Target, an LPD16 domain-containing protein from Lachnospiraceae: MQNKLFLKAADICELLEVKQTSAYEIIGNLNKELEEQVLSELAYEVGERYFAIQRTEEGYDYSFYDEDFRLMDGGVYENDEIFIEEAAEELLEDEGWTGECIRGDYDQLMEKVEEMDEIVMAAIQKSQANINH

Starting minibinder: MDEKFEKFVEELSDYAKYVFDEIEDELEEEGVDAEEVVEELIEKIEELDSVEELYEFLYKNSKKFFRQFGFKGKPAMKVIIRLRNFVEFIALQ

Backbone model:
């Protein structure tokens, strides 16, 4: 069986001579791995904080945000030979973010971050203008 | 460029020098030329003509800017966050 991507349970049973239930588990794991390999961005909620990670030419670019969507920390994870979900797990553990991780929408998180950044920009503009009037 | 904004940019540049001076030893251990990075950063900051340009640089493009000089990862993010906090502290006083 040289074709890849998504195998059926019957194909796995034939190839590996295993029972159908075990084939379903193998297919599920392979499909998860392929989906993770395809993903170029990922967001998690961890408690009231947020984590975002995105694949770039230089590795996985990641950021940590507080409950007000303000940037707390971040960096670049250069080991991009692993799946983005595995990179995210390692980064969360390394930074001591433990507990329940809830998968979020990356674009929605970035939109909220941008909205808060624009509020900050408006405050800066107001501060710069007030002295002249 | 507004004279008030020009002074603000000069203060940000001075703070950037302070931040890099504080972490110089860490940068040298990672092989980053702190003098080169801070010189390029100051040139970039001093080119800014408006709050909008400052926002675009500091909030959207600074990670990419630092990457050009091999300056990336947690140390670069710490600098970015410190610069943001400085700007916000001044603006929200």
């Amino acid at each position: 069986m040289q074709n890849k991507l998504f195998l059926k349970a019957a194909d796995i049973c034939e190839l590996l001579e295993v029972k159908q239930t075990s084939a379903y588990e193998i297919i599920g794991n392979l499909n998860k791995e392929l989906e993770e390999q395809v993903l170029s961005e990922l967001a998690y909620e961890v408690g009231e904080r947020y984590f975002a990670i995105q694949r770039t030419e230089e590795g996985y670019d990641y950021s940590f945000y507080d409950e007000d969507f303000r940037l707390m920390d971040g960096g670049v994870y250069e080991n991009d030979e692993i799946f983005i979900e595995e990179a995210a797990e390692e980064l969360l553990e390394d930074e001591g973010w433990t507990g329940e991780c809830i998968r979020g929408d990356y674009d929605q998180l970035m939109e909220k971050v941008e909205e808060m950044d624009e509020i900050v920009m408006a405050a800066i503009q107001k501060s710069q203008a007030n002295i002249n009037h | 460029m507004d004279e008030k904004f020009e002074k603000f940019v000069e203060e940000l540049s001075d703070y950037a020098k302070y931040v890099f001076d504080e972490i110089e030893d860490e940068l040298e251990e990672e092989g980053v030329d702190a003098e080169e990075v801070v010189e390029e950063l100051i040139e970039k900051i001093e080119e800014l003509d408006s709050v909008e340009e400052l926002y675009e640089f500091l909030y959207k493009n600074s990670k990419k800017f630092f990457r050009q000089f091999g300056f990336k990862g947690k140390p670069a993010m710490k600098v970015i966050i410190r610069l943001r906090n400085f700007v916000e502290f001044i603006a929200l006083q």

All structures and binding effects were predicted by computation, and none was measured in an experiment.

Introduced into the starting design, lysine 72 to leucine and alanine 91 to glutamine did not alter predicted binding. Leu72 gave up a salt bridge to the target's Glu78 and rested against its Glu58, while Gln91 added hydrogen bonds to the target's Ser127 and Gln128. Loss and gain may have cancelled, and the starting sequence remained the working design.

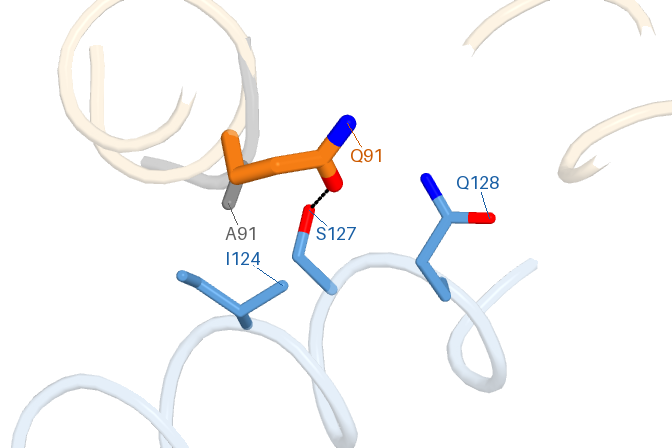
Alanine 91 to glutamine, with the old side chain in gray, the new one in orange and target Ile124, Ser127 and Gln128 in blue. In every panel, a dashed line is a polar contact in that particular model; the text counts only contacts that most of the models share.

As for lysine 74 to arginine with alanine 91 to tyrosine, the binder was predicted to bind worse. Lys74 had formed salt bridges with the target's Asp73 and Glu95, and Ala91 had sat against its Ile124. The variant could not be placed reliably on the target, so no new contacts explained the loss, and it was dropped.

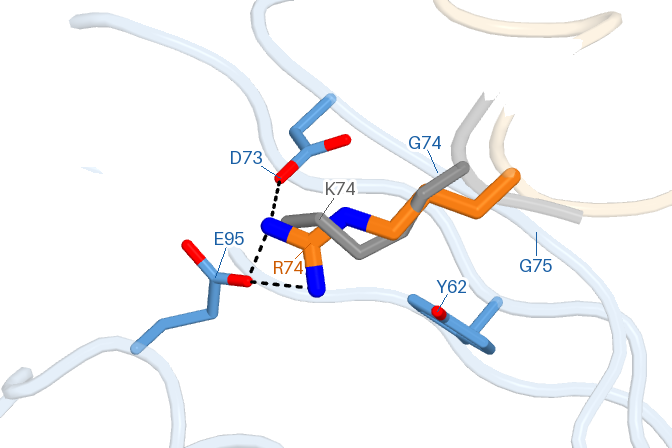
Lysine 74 to arginine, near target Asp73 and Glu95.

With valine 51 to proline, the computed affinity stayed about where it was. Proline kept valine's contacts with the target's Ile124 and Gln125, though not Gln128. Elsewhere, the binder's Ala91 reached target Ala123 and its Lys72 lost the bridge to target Glu78. Either compact, nonpolar side chain seemed acceptable, and valine stayed.

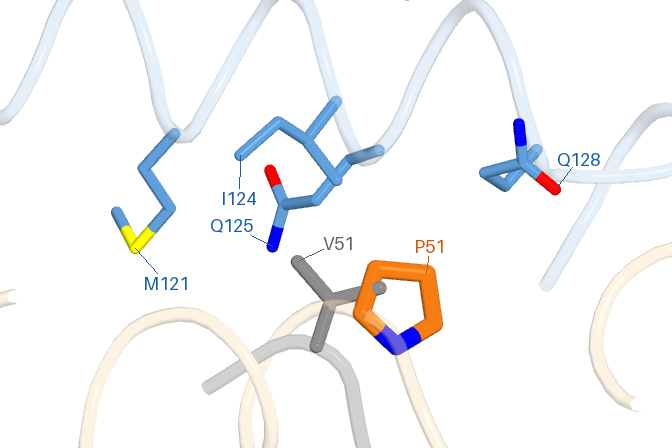
Valine 51 to proline, beside target Ile124, Gln125 and Gln128.

In simulations of the complex, the variant combining lysine 4 to tyrosine, methionine 77 to isoleucine and alanine 91 to glutamine was predicted to bind less favorably than the working design. The original residues had lain against target Ile131, Leu71, Gly74 and Ile124. No trustworthy arrangement emerged for their replacements, and no single swap could be blamed. None was kept.

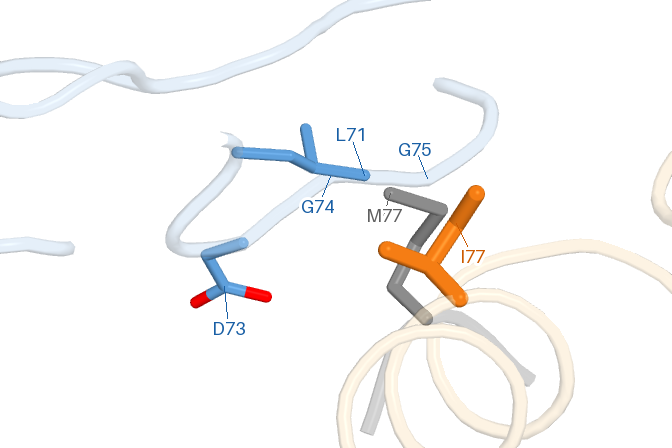
Methionine 77 to isoleucine, near target Leu71, Asp73 and Gly74.

Swapped into the working design, phenylalanine 5 to aspartate and lysine 63 to arginine left predicted binding much the same. Arg63 traded lysine's salt bridge with target Asp61 for hydrogen bonds to target Ser63 and the backbone of target Tyr62 and Gly75. Position 5 only grazed the target either way, and among other shifts the binder's Val51 lost its packing, perhaps offsetting the new bonds. The pair was set aside.

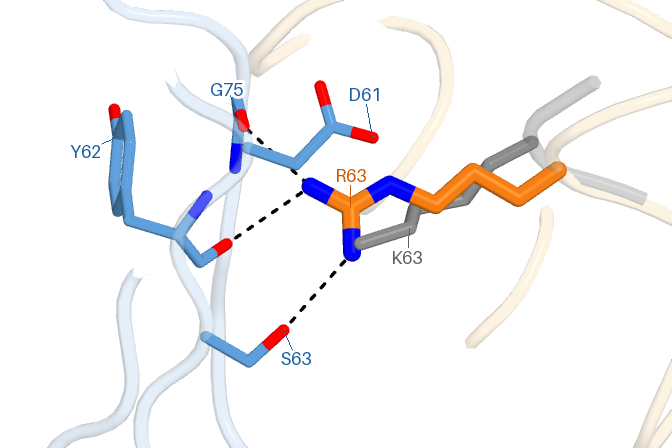
Lysine 63 to arginine, with target Asp61, Tyr62, Ser63 and Gly75.

After lysine 4 to tyrosine and arginine 67 to methionine, the modelled binder bound about as well as before. Tyr4 kept the contact with target Ile131 and added Asn132. Met67 still leaned on target Glu58 but, lacking a charge, lost the salt bridge. Added packing may have balanced that loss, and the working design was unchanged.

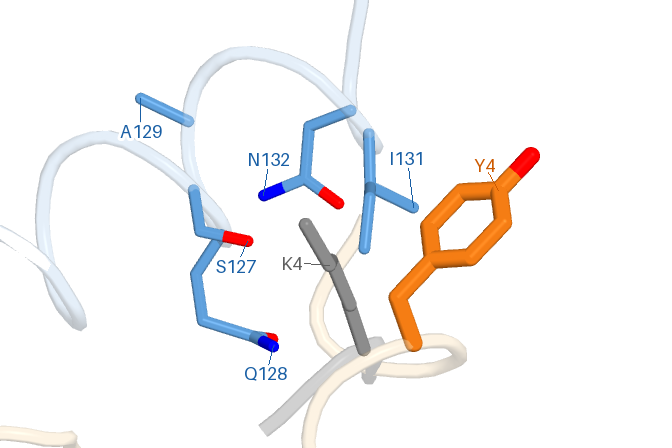
Lysine 4 to tyrosine, beside target Ile131 and Asn132.

With arginine 67 to threonine and lysine 72 to arginine, predicted affinity fell. The old side chains had paired with the target's Glu58 and Glu78, respectively. Short, neutral threonine could not have replaced a salt bridge, but the variant's placement was too uncertain to confirm a cause, and losing that bridge had been tolerated in the methionine variant. Both swaps were discarded.

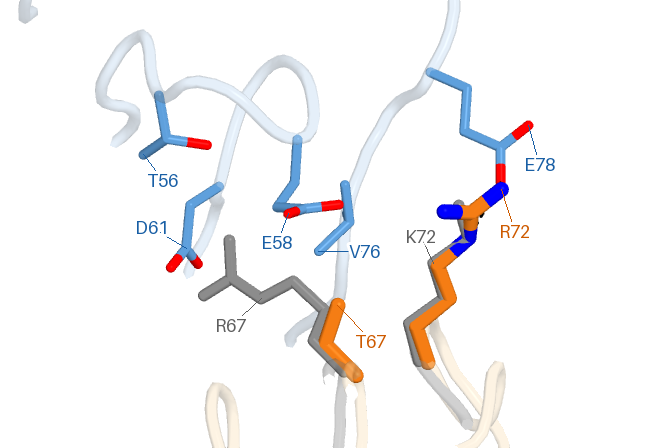
Arginine 67 to threonine and lysine 72 to arginine, near target Glu58, Asp61 and Glu78.

In the modelled complex, the glycine 73 to valine variant bound as favorably as the working design. Valine settled against the target's Gly75 and Val76, which glycine had only brushed, and the binder's Arg84 gained a salt bridge to target Asp117. These contacts brought no evident benefit, so glycine remained.

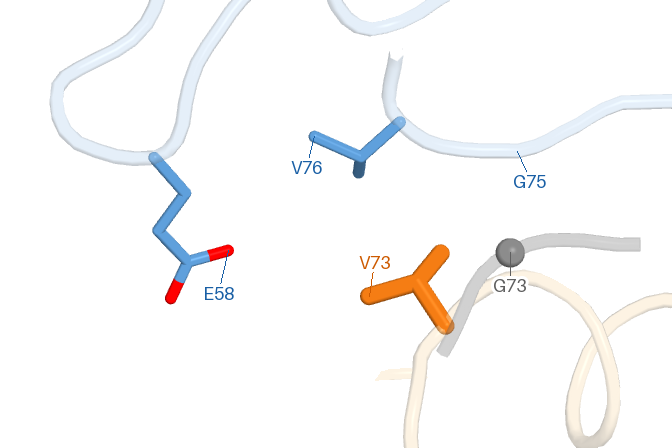
Glycine 73 to valine, beside target Gly75 and Val76.

Made together, methionine 77 to valine and leucine 92 to phenylalanine boosted predicted binding. Both sat in the binder's fourth helix. Val77 lay against target Asp73 and Gly74, where methionine had reached Leu71 and Gly74, and Phe92 made firmer contact with target Ala123 than leucine had. A closer fit at either site could have accounted for the gain, and this variant became the working design.

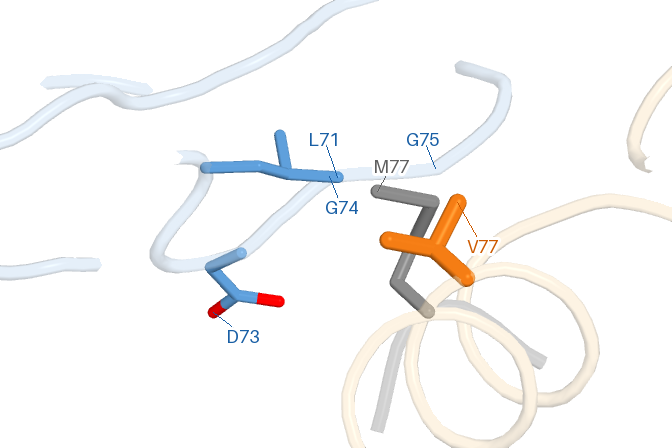
Methionine 77 to valine, with target Leu71, Asp73 and Gly74.

As for glutamate 36 to aspartate, lysine 72 to tyrosine and phenylalanine 89 to glutamate, the binder ended up binding far better in the predictions. Lys72, in a binder loop, had by then only skimmed target Glu58 and Glu78, whereas tyrosine's broad side chain packed against target Glu58 and Val76. Positions 36 and 89 made no lasting target contact before or after, but could have acted through the binder's own fold, so tyrosine could not take sole credit. All three were carried forward.

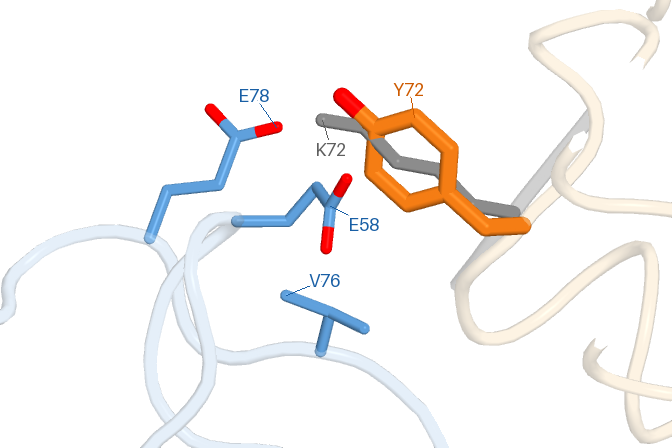
Lysine 72 to tyrosine, with target Glu58, Val76 and Glu78.

With glutamate 52 to alanine and lysine 63 to arginine, the computed affinity rose. Arg63 again exchanged the bridge to target Asp61 for hydrogen bonds to the backbone of target Tyr62 and Gly75, and kept the bond to target Ser63. Arginine's branched tip can serve several acceptors at once. Ala52 lightly touched target Gln125 and removed a negative charge from a binder facing an acidic target. Since the earlier Arg63 variant had been neutral, the gain may have depended on the accompanying swaps. Both were kept.

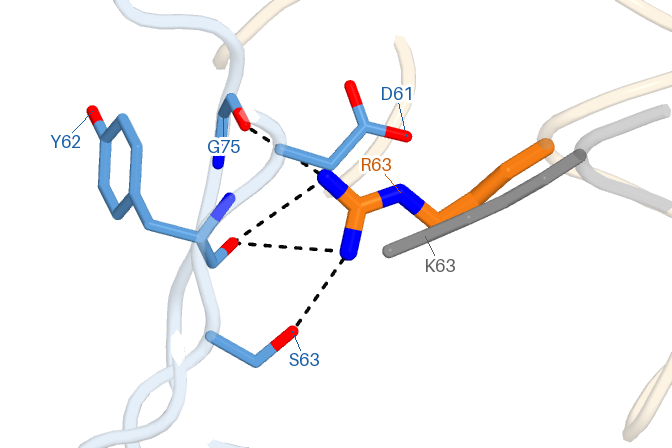
Lysine 63 to arginine, among target Asp61, Tyr62, Ser63 and Gly75.

In simulations, the variant carrying lysine 60 to phenylalanine, arginine 63 to isoleucine and glycine 73 to tryptophan was predicted to bind far less favorably than the working design. It had no dependable bound structure. Hydrophobic side chains could have reproduced neither Lys60's salt bridge to target Glu114 nor Arg63's hydrogen bonds, and tryptophan may have crowded the loop. The causes could not be separated, and the variant was dropped.

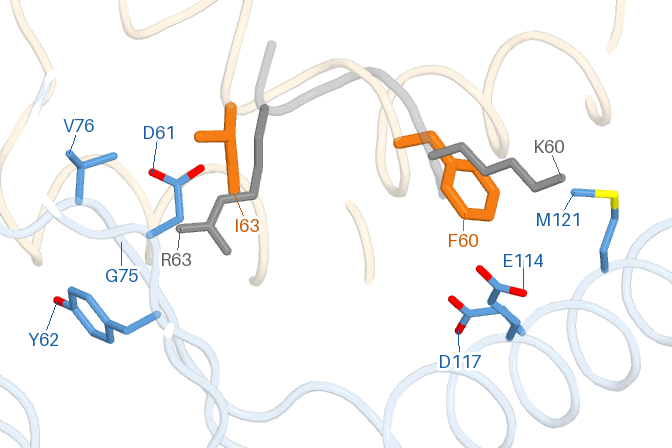
Lysine 60 to phenylalanine and arginine 63 to isoleucine, near target Tyr62, Gly75 and Glu114.

Placed in the working design, aspartate 2 to asparagine and phenylalanine 92 to aspartate did not appreciably change predicted binding. Position 2 had no steady contact either way, and Asp92 lost the packing against target Ala123. The binder's Lys4 left target Asn132 and bonded to the backbone of target Ser127. The ring at 92 thus appeared dispensable, though neither swap was adopted.

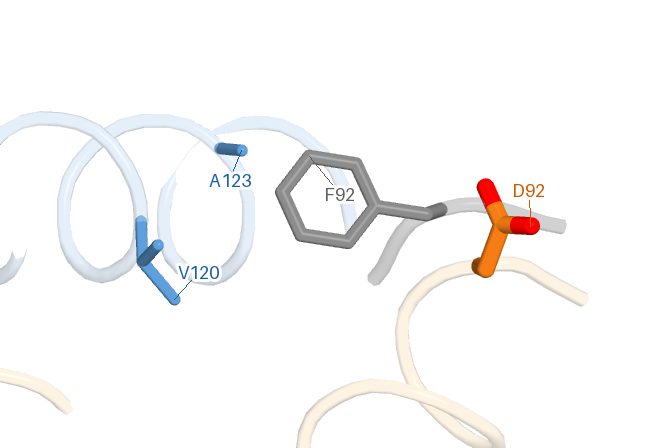
Phenylalanine 92 to aspartate, near target Val120 and Ala123.

After serine 13 to alanine, the binder was expected to bind about as well as before. Neither residue at this first-helix position engaged the target, and the binder's Lys4 lost contact with target Asn132 at no apparent cost. Serine stayed.

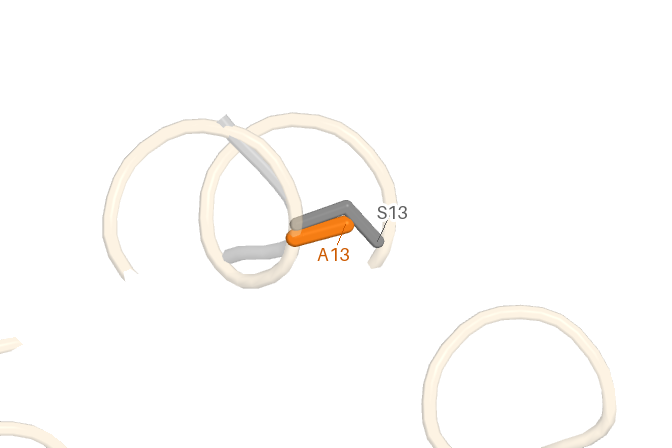
Serine 13 to alanine, with no target residue close enough to be drawn.

With tyrosine 59 to valine, predicted affinity rose. Valine, in the third helix, touched target Asp117 as tyrosine had. One turn away, however, the binder's Tyr55 moved from Asp117 onto the target's Val120 and Ile124. The binder's Ala52 also took over target Gln125 from Val51, and its Lys4 left target Asn132. The smaller residue may have let Tyr55 settle onto a more hydrophobic surface. The swap joined the working design.

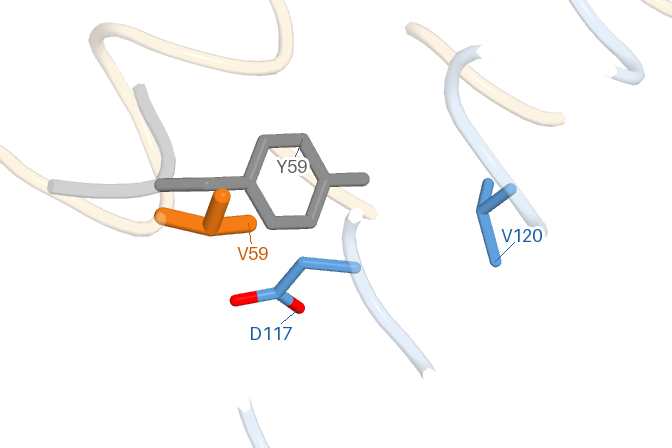
Tyrosine 59 to valine, beside target Asp117 and Val120.

In the modelled complex, the tyrosine 55 to arginine variant was predicted to bind less favorably than the working design. Arg55 still touched target Val120 and Ile124 and gained a salt bridge to Asp117, but it lost target Met121 and came close to target Arg70. The binder's Glu56 and Val59 also lost their contacts. Charge repulsion and poorer packing probably outweighed the new bridge, and tyrosine was retained.

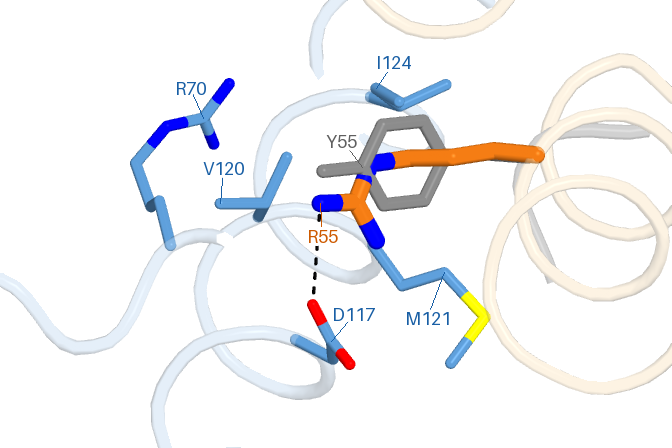
Tyrosine 55 to arginine, with target Arg70, Asp117, Val120, Met121 and Ile124.

The best design overall carried the new residues Asp36, Ala52, Val59, Arg63, Tyr72, Val77, Glu89 and Phe92, and was predicted to bind far better than the start, with a confidently modelled interface.

Final sequence: MDEKFEKFVEELSDYAKYVFDEIEDELEEEGVDAEDVVEELIEKIEELDSVAELYEFLVKNSRKFFRQFGFYGKPAVKVIIRLRNFVEEIAFQ

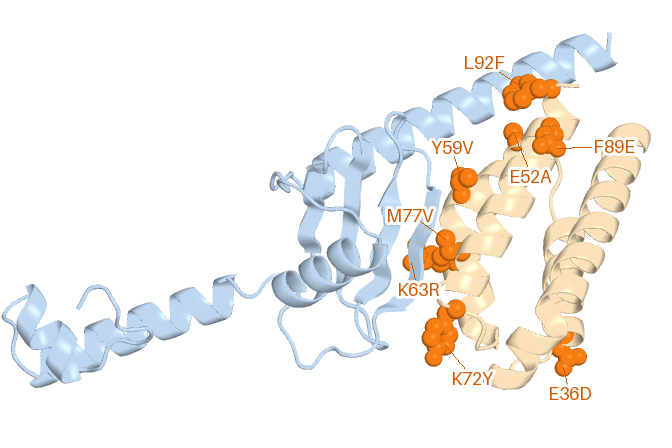
The final complex, with the target in pale blue, the binder in pale orange and side chains that differ from the start as orange spheres.

Against the target's helical surface around Val120, Met121 and Ile124, the predictions favored nonpolar packing from the binder: aromatic Tyr55, compact residues at 51 and 91, and a small valine nearby at 59, the only swap that helped when made alone. Along the target's strands, they favored designs with the hydrogen-bond donor Arg63, aromatic Tyr72 on target Val76, and aliphatic Val77 and Ile81. Complementary charges completed the interface, pairing binder Lys60 with target Glu114, Arg67 with target Glu58 and Asp61, Lys74 with target Asp73 and Glu95, and Glu88 with target Arg70.

The predictions argued against a positive charge at binder position 55, and most strongly against placing bulky hydrophobic residues at 60, 63 and 73 together. They also disfavored Arg74 with Tyr91, Thr67 with Arg72, and Tyr4 with Ile77 and Gln91, though only as combinations. Variants with extra contacts at 4, 73 or 91 showed no predicted advantage.